# Shaping a minibinder against a DUF4412 domain-containing protein

This site on a DUF4412 domain-containing protein from Bacteroidaceae posed a problem of mixed chemistry. Built mostly from loops, it set hydrophobic side chains beside charged ones and exposed backbone groups. A binder had to cover the greasy surfaces without leaving polar groups stripped of water and short of partners.

Target sequence: MRMKKRYLLGFLTACLWSTGMLSAQTAVSDTLKFVFKLHGQTRRYQVVFCQQGENIQMNWGIERNLHWQSGSYTMTPEALKNGKQLCFLQPEDGNHLTLSSLETAYVLPQSALQQLKEKGSMEFNRTVYDRVADESEKNAGRPLLHVVDRHEGGEMWIWDNPSLPVVWRMKNNPLEINWQVEVK

Starting sequence of the 72-residue minibinder: MRGMLIVIEAIDDLDLSPNQRQFKRLFINAFGGVADELREQGSVSDEKMRRLVRMYKATYNLNTGEEAPNVF

Computed backbone of the complex, before any changes:
């Protein structure tokens, strides 16, 4: 009995080190292709969200100049629940950073999603967004929530998926950081 | 107008997250481009100035939580 417990613990540790796939990271999304419009250039990033313990990690990648670039943001449970603003850009190549409890990467926090669905508006990104229930909310069977910044007119379309409410499209953002996820 | 640049540069990087530092850097670069065009050509379009002012307001608000000072 005692020998069995020690053996099992050693086995699990060895498996984690030898496979890398057992690093406590599991994909919770398909590979999403984010198409950014930034300063007159179009760039296509691959993004995969992974469960990492209680955290969700946003992993990005792109091939540039025959070289693969990549990095990640890790979102904490508090940020995923009560975050107040987006990270609008991915981290720099090679960087793996944990975001503060105030920030999410490309997903809407649960409190903001709840506010939006209950009240038709939400406070997020230090502004107020109002929902516009129009035809743009239909995207090949993927229900979107279309919102417009009451003050600056920036727009978002949020995938109505409670487990991972991705900001599917960003348009007319006042920082001039805009994107759309391509559908396969 | 250098007032926007002075205000944004006064925000201490140590008070900013990595994402917020990117916002600050993006504004400083955009301001430099507009300032260079103004210096080289004597004017910039109203549209470019409007976009820069809009970026100034958003950068300040997202980095500090406050409404940007009127420096115009």
């Amino acid at each position: 009995m005692r020998m069995k417990k020690r053996y099992l613990l050693g086995f699990l540790t060895a498996c984690l080190w030898s496979t890398g796939m057992l690093s406590a990271q599991t994909a919770v999304s398909d590979t999403l292709k984010f198409v950014f419009k930034l300063h007159g250039q179009t760039r296509r990033y691959q993004v995969v969200f992974c469960q990492q313990g209680e955290n969700i990690q946003m992993n990005w990648g792109i091939e540039r100049n025959l070289h693969w670039q990549s990095g990640s943001y890790t979102m904490t449970p508090e940020a995923l629940k009560n975050g107040k603003q987006l990270c609008f850009l991915q981290p720099e190549d090679g960087n793996h950073l944990t975001l503060s409890s105030l920030e999410t990467a490309y997903v809407l926090p649960q409190s903001a999603l709840q506010q939006l669905k209950e009240k038709g508006s939400m406070e997020f990104n230090r502004t107020v967004y109002d929902r516009v229930a129009d035809e743009s909310e239909k995207n090949a069977g993927r229900p979107l929530l279309h919102v417009v910044d009451r003050h600056e007119g920036g727009e978002m379309w949020i995938w109505d998926n409670p487990s991972l409410p991705v900001v599917w499209r960003m348009k007319n953002n006042p920082l001039e950081i805009n994107w759309q996820v391509e559908v396969k | 107008m250098r007032g926007m640049l002075i205000v944004i540069e006064a925000i201490d990087d140590l008070d900013l997250s990595p994402n917020q530092r990117q916002f600050k850097r993006l504004f400083i670069n955009a301001f430099g481009g507009v300032a260079d065009e103004l210096r080289e050509q004597g004017s910039v379009s109203d549209e470019k100035m409007r976009r820069l002012v809009r970026m100034y307001k958003a950068t300040y608000n997202l980095n500090t939580g406050e409404e940007a000072p009127n420096v115009f």

Every structure and change in binding described here was computed, not measured. The binder faced the target mainly through helices 2 and 3. Each mutant was made from, and compared with, the best design so far, called the template.

## 1. Arg54→Ser

The Arg54→Ser mutant was predicted to underperform the starting template by a wide margin. On binder helix 3, Arg54 had formed a salt bridge with target Glu152, hydrogen-bonded to Asn172 and to the backbone of both residues, and rested against Pro174. The mutant could not be placed reliably, probably because serine lacked the reach and charge to sustain that network.

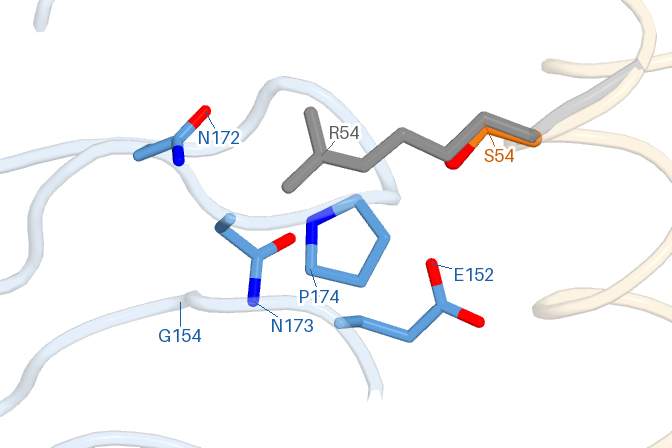
Arg54→Ser laid onto the template's pose, with the old side chain gray, the new one orange, and target residues including Glu152, Asn172 and Pro174 blue. These views use one predicted model apiece and draw its polar contacts as dashes; the discussion ignores those that don't recur across predictions.

## 2. Phe23→Val

Phe23→Val was strongly favorable for predicted binding. On binder helix 2, phenylalanine had packed against target Phe88 and Leu175, whereas valine touched only Leu175 in this model. Binder Met55 gained contact with target His39, and binder Leu62 traded target Asn125, Arg126 and Leu175 for Phe88. The smaller hydrophobic side chain may have let the helices settle more comfortably. This mutant became the template.

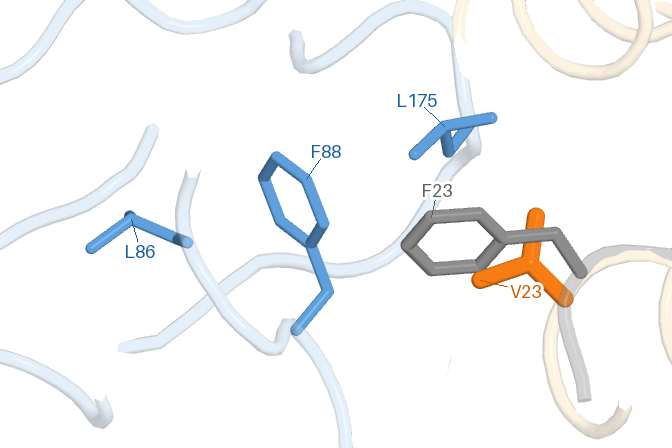
Phe23→Val beside target Leu86, Phe88 and Leu175.

## 3. Lys57→Arg

Lys57→Arg brought an increase in computed binding. Lysine at this helix 3 position had found no lasting partner, but arginine formed a salt bridge with target Glu152, plausibly helped by its longer reach and broad guanidinium group. Other contacts shifted too: binder Arg54 now packed against Glu152, while binder Asn19 moved a backbone hydrogen bond from target Leu86 to Leu89. Arg57 was carried forward.

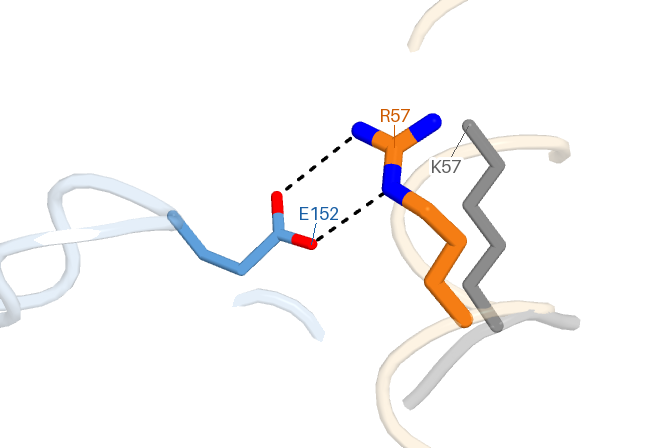
Lys57→Arg with target Glu152.

## 4. Met55→Ser

Carrying Met55→Ser, the binder was severely impaired in predicted binding. Methionine on helix 3 had lain against target Leu175 and Glu176, and the serine mutant gave no trustworthy bound arrangement. A short, polar side chain presumably could not replace that packing, and the template kept Met55.

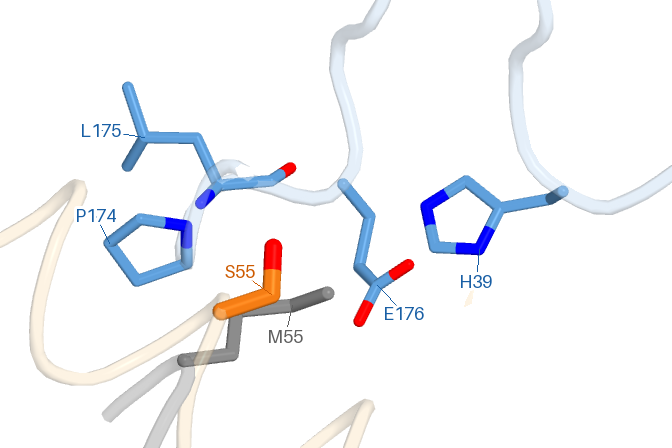
Met55→Ser near target His39, Pro174, Leu175 and Glu176.

## 5. Met55→His

Met55→His fell far short of the template in modelled binding and was dropped. No dependable pose showed what replaced methionine's contacts with target Leu175 and Glu176. Since histidine offered more bulk than serine and still fared poorly, the position seemed to need flexibility or hydrophobic character as well as size.

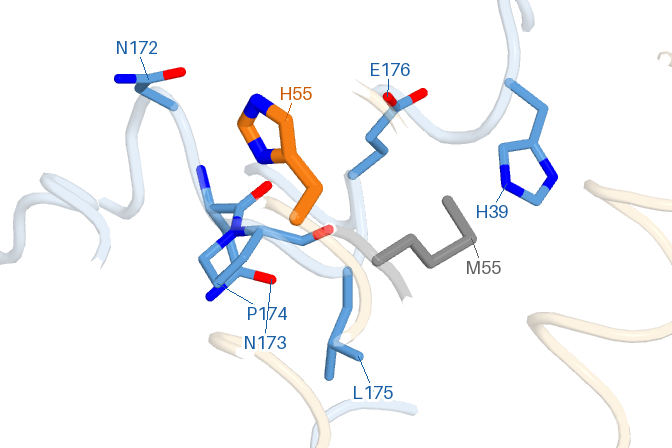
Met55→His overlaid on the template's pose, near target His39, Leu175 and Glu176.

## 6. Gln22→Tyr

The computed effect of Gln22→Tyr on binding was favorable. Glutamine on binder helix 2 had touched target Leu89 and hydrogen-bonded to the Gln90 backbone. Tyrosine gave up that bond but spread across Phe88, Leu89, Gln90 and Ile177, suggesting that a ring suited this largely hydrophobic patch. Binder Asn19 also gained hydrogen bonds to target Glu103 and the Leu86 backbone. Tyr22 joined the template.

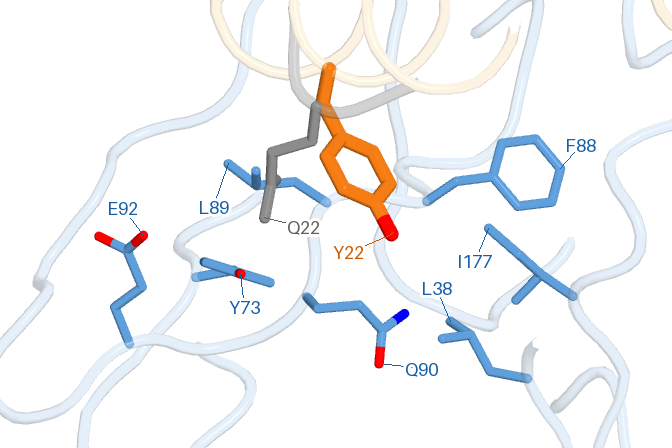
Gln22→Tyr among target residues including Phe88, Leu89, Gln90 and Ile177.

## 7. Arg51→Lys

Arg51→Lys produced essentially no change in predicted binding. Arginine on binder helix 3 had formed a salt bridge with target Glu176, which lysine only grazed. Either the bridge contributed little or a nearby positive charge was enough. Arg51 stayed.

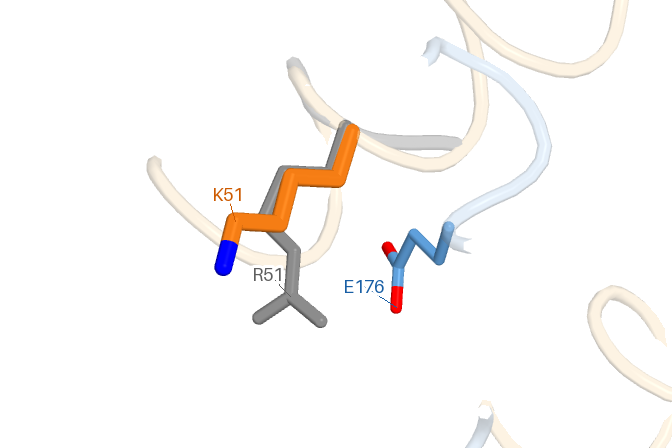
Arg51→Lys with target Glu176.

## 8. Leu14→Ala

With Leu14→Ala, the binder was about unchanged in modelled binding. Neither side chain at this loop position engaged the target steadily. Binder Tyr22 lost contact with target Gln90, and binder Val23 lost a contact it had by then made with target Phe88, both without evident cost. The template retained leucine.

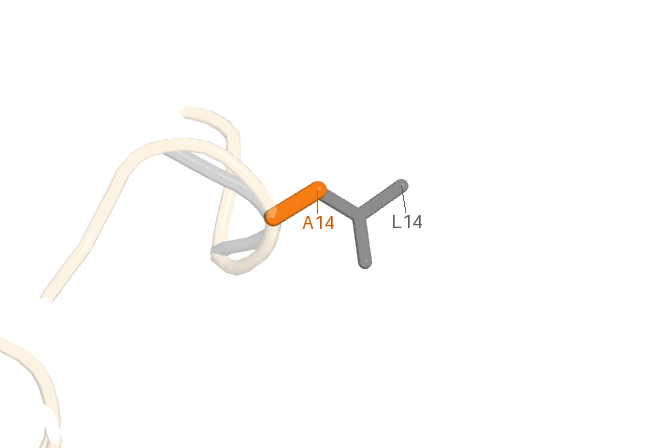
Leu14→Ala, with no target residue close enough to be drawn.

## 9. Asn61→Arg

The Asn61→Arg mutant roughly matched the template in predicted binding. Asparagine on binder helix 3 had only brushed target Arg126, whereas arginine packed against Arg126 and His151 and formed a salt bridge with Glu152. The added contacts did not explain the flat result, although binder Arg54 and Arg57 already engaged Glu152 and may have left little to gain. The substitution was not kept.

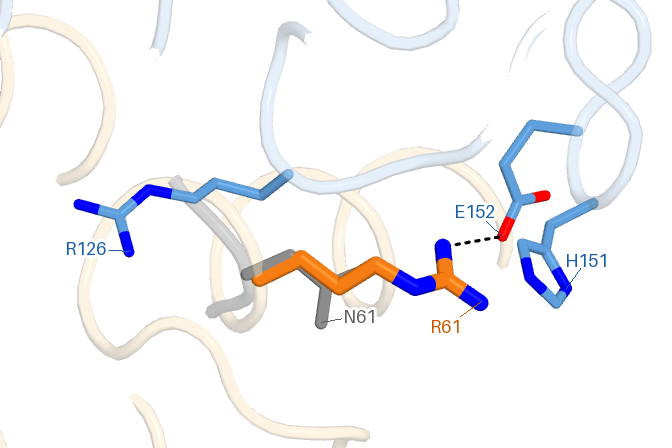
Asn61→Arg beside target Arg126, His151 and Glu152.

## 10. Asn19→Val

Asn19→Val was highly unfavorable for computed binding and was discarded. From binder helix 2, asparagine had hydrogen-bonded to the backbone of target Leu86, Phe88 and Leu89 and to Glu103, while also touching Cys87. The mutant had no convincing placement on the target. Valine's side chain, unable to hydrogen-bond, would probably have left those polar groups unsatisfied.

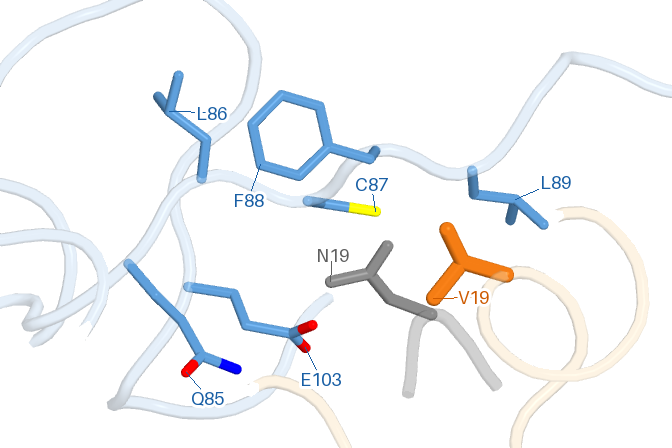
Asn19→Val laid onto the template's pose, beside target Gln85 through Leu89 and Glu103.

## 11. Phe72→Val

Predicted binding showed no appreciable change with Phe72→Val. This residue ended the binder's terminal loop and made no persistent target contact in either form, which likely explained the indifference. The template stayed as it was.

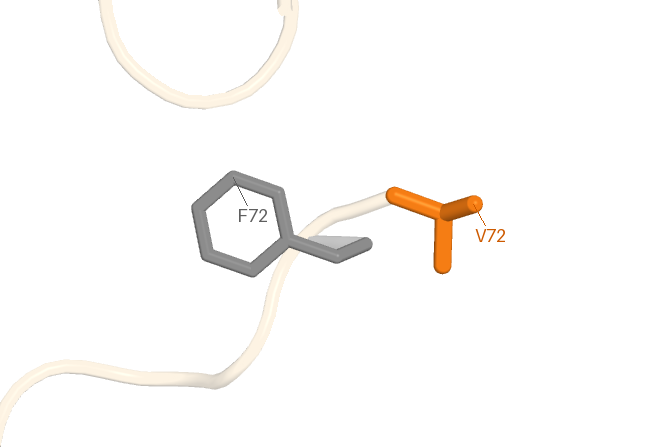
Phe72→Val, with no target residue within drawing range.

## 12. Ala58→Leu

Carrying Ala58→Leu, the binder was greatly impaired in modelled binding. Alanine on helix 3 had sat against target Pro174, and leucine reached Leu175 as well. Binder Asn61 gained packing with target Arg126, but binder Arg54 and Leu62 lost theirs with target Asn172 and Leu175, respectively. The extra bulk may have disturbed a close fit, though these shifts alone did not account for so large a penalty. Ala58 remained.

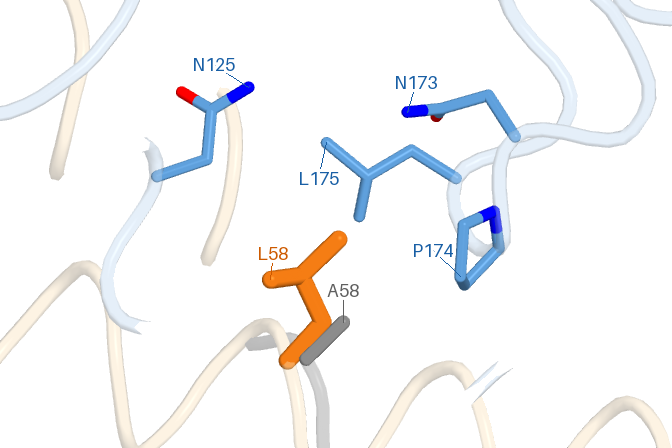
Ala58→Leu near target Asn125, Asn173, Pro174 and Leu175.

## 13. Asn19→Ile

Asn19→Ile was predicted to underperform the template badly and was set aside. No reliable pose emerged once binder Asn19 and its hydrogen bonds to the target loop were gone. Like valine, isoleucine was nonpolar and branched close to the backbone, so lost bonding, awkward shape or both could have been responsible.

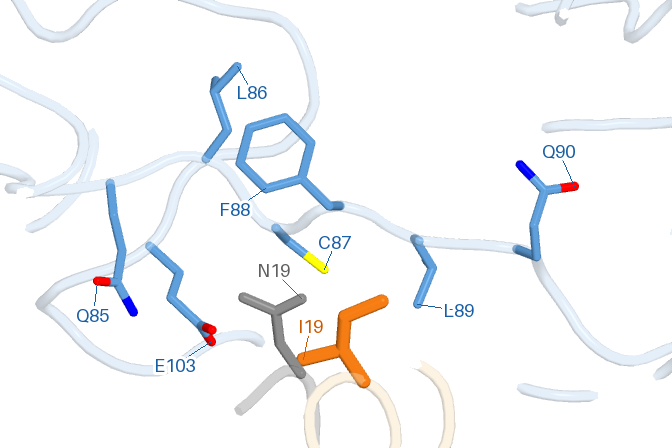
Asn19→Ile overlaid on the template's pose, beside target Gln85 through Gln90 and Glu103.

## 14. Asn19→Ser

Asn19→Ser was about neutral for predicted binding. Serine kept the contact with target Cys87 and the hydrogen bond to the Phe88 backbone, but lost asparagine's other partners, and binder Tyr22 slipped off target Ile177. Set beside valine and isoleucine, this suggested that a small polar residue still bonded to the loop was sufficient. The template kept Asn19.

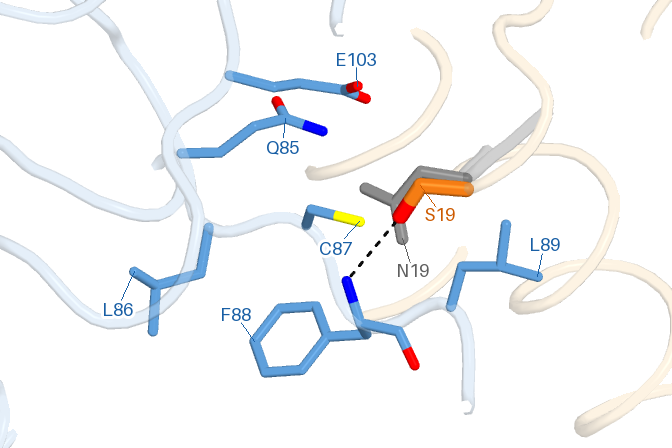
Asn19→Ser with target residues including Cys87, Phe88 and Glu103.

## 15. Met55→His

Met55→His, now tried on the template containing Tyr22, again caused a large decrease in computed binding. Binder Met55 had still packed against target Leu175 and Glu176, and the histidine mutant again could not be positioned with confidence. The change on helix 2 had apparently not made methionine dispensable, and it was retained.

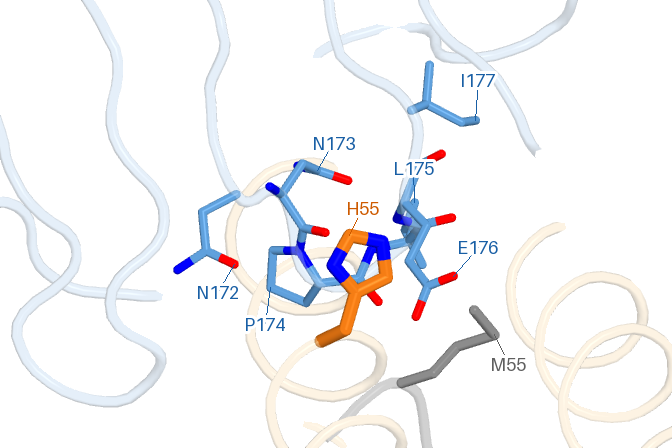
Met55→His laid onto the template's pose, beside target Asn172 through Ile177.

## The resulting design and the target's preferences

The best design combined Phe23→Val, Lys57→Arg and Gln22→Tyr. Its interface was modelled with confidence, and its predicted binding was far better than that of the start.

Final sequence: MRGMLIVIEAIDDLDLSPNQRYVKRLFINAFGGVADELREQGSVSDEKMRRLVRMYRATYNLNTGEEAPNVF

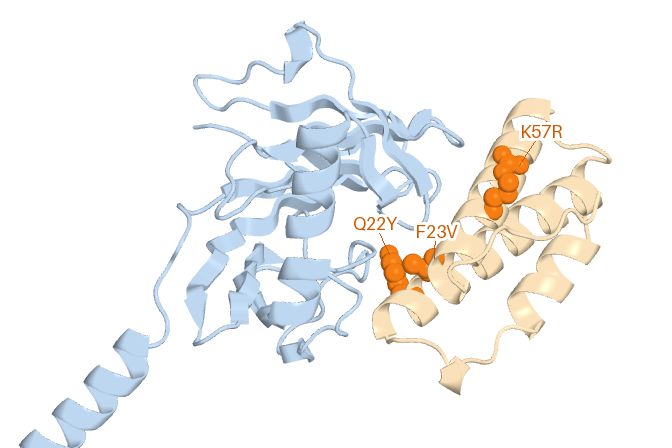
The whole final complex, with the target pale blue, the binder pale orange, and the substituted Tyr22, Val23 and Arg57 side chains as orange spheres.

On binder helix 2, the predictions favored a small hydrogen-bonding residue at position 19, asparagine or serine, facing the backbone around target Phe88. They preferred an aromatic tyrosine at 22, lying over target Phe88, Leu89 and Ile177, and a compact hydrophobic valine at 23, against Phe88 and Leu175.

On helix 3, they favored arginine at 54 to link target Glu152 and Asn172, and arginine at 57 to pair with Glu152. Flexible methionine at 55 suited target Leu175 and Glu176, while little alanine at 58 suited Pro174. Binder Ser17, Pro18, Leu26 and Leu62 also met the target but were never varied.

The predictions argued against branched nonpolar residues at binder position 19, serine at 54, serine or histidine at 55, and bulk at 23 or 58. The substitutions tried at 14, 51, 61 and 72 mattered little. Across the series, a side chain's fit in size and polarity appeared a better guide to predicted binding than whether it added contacts.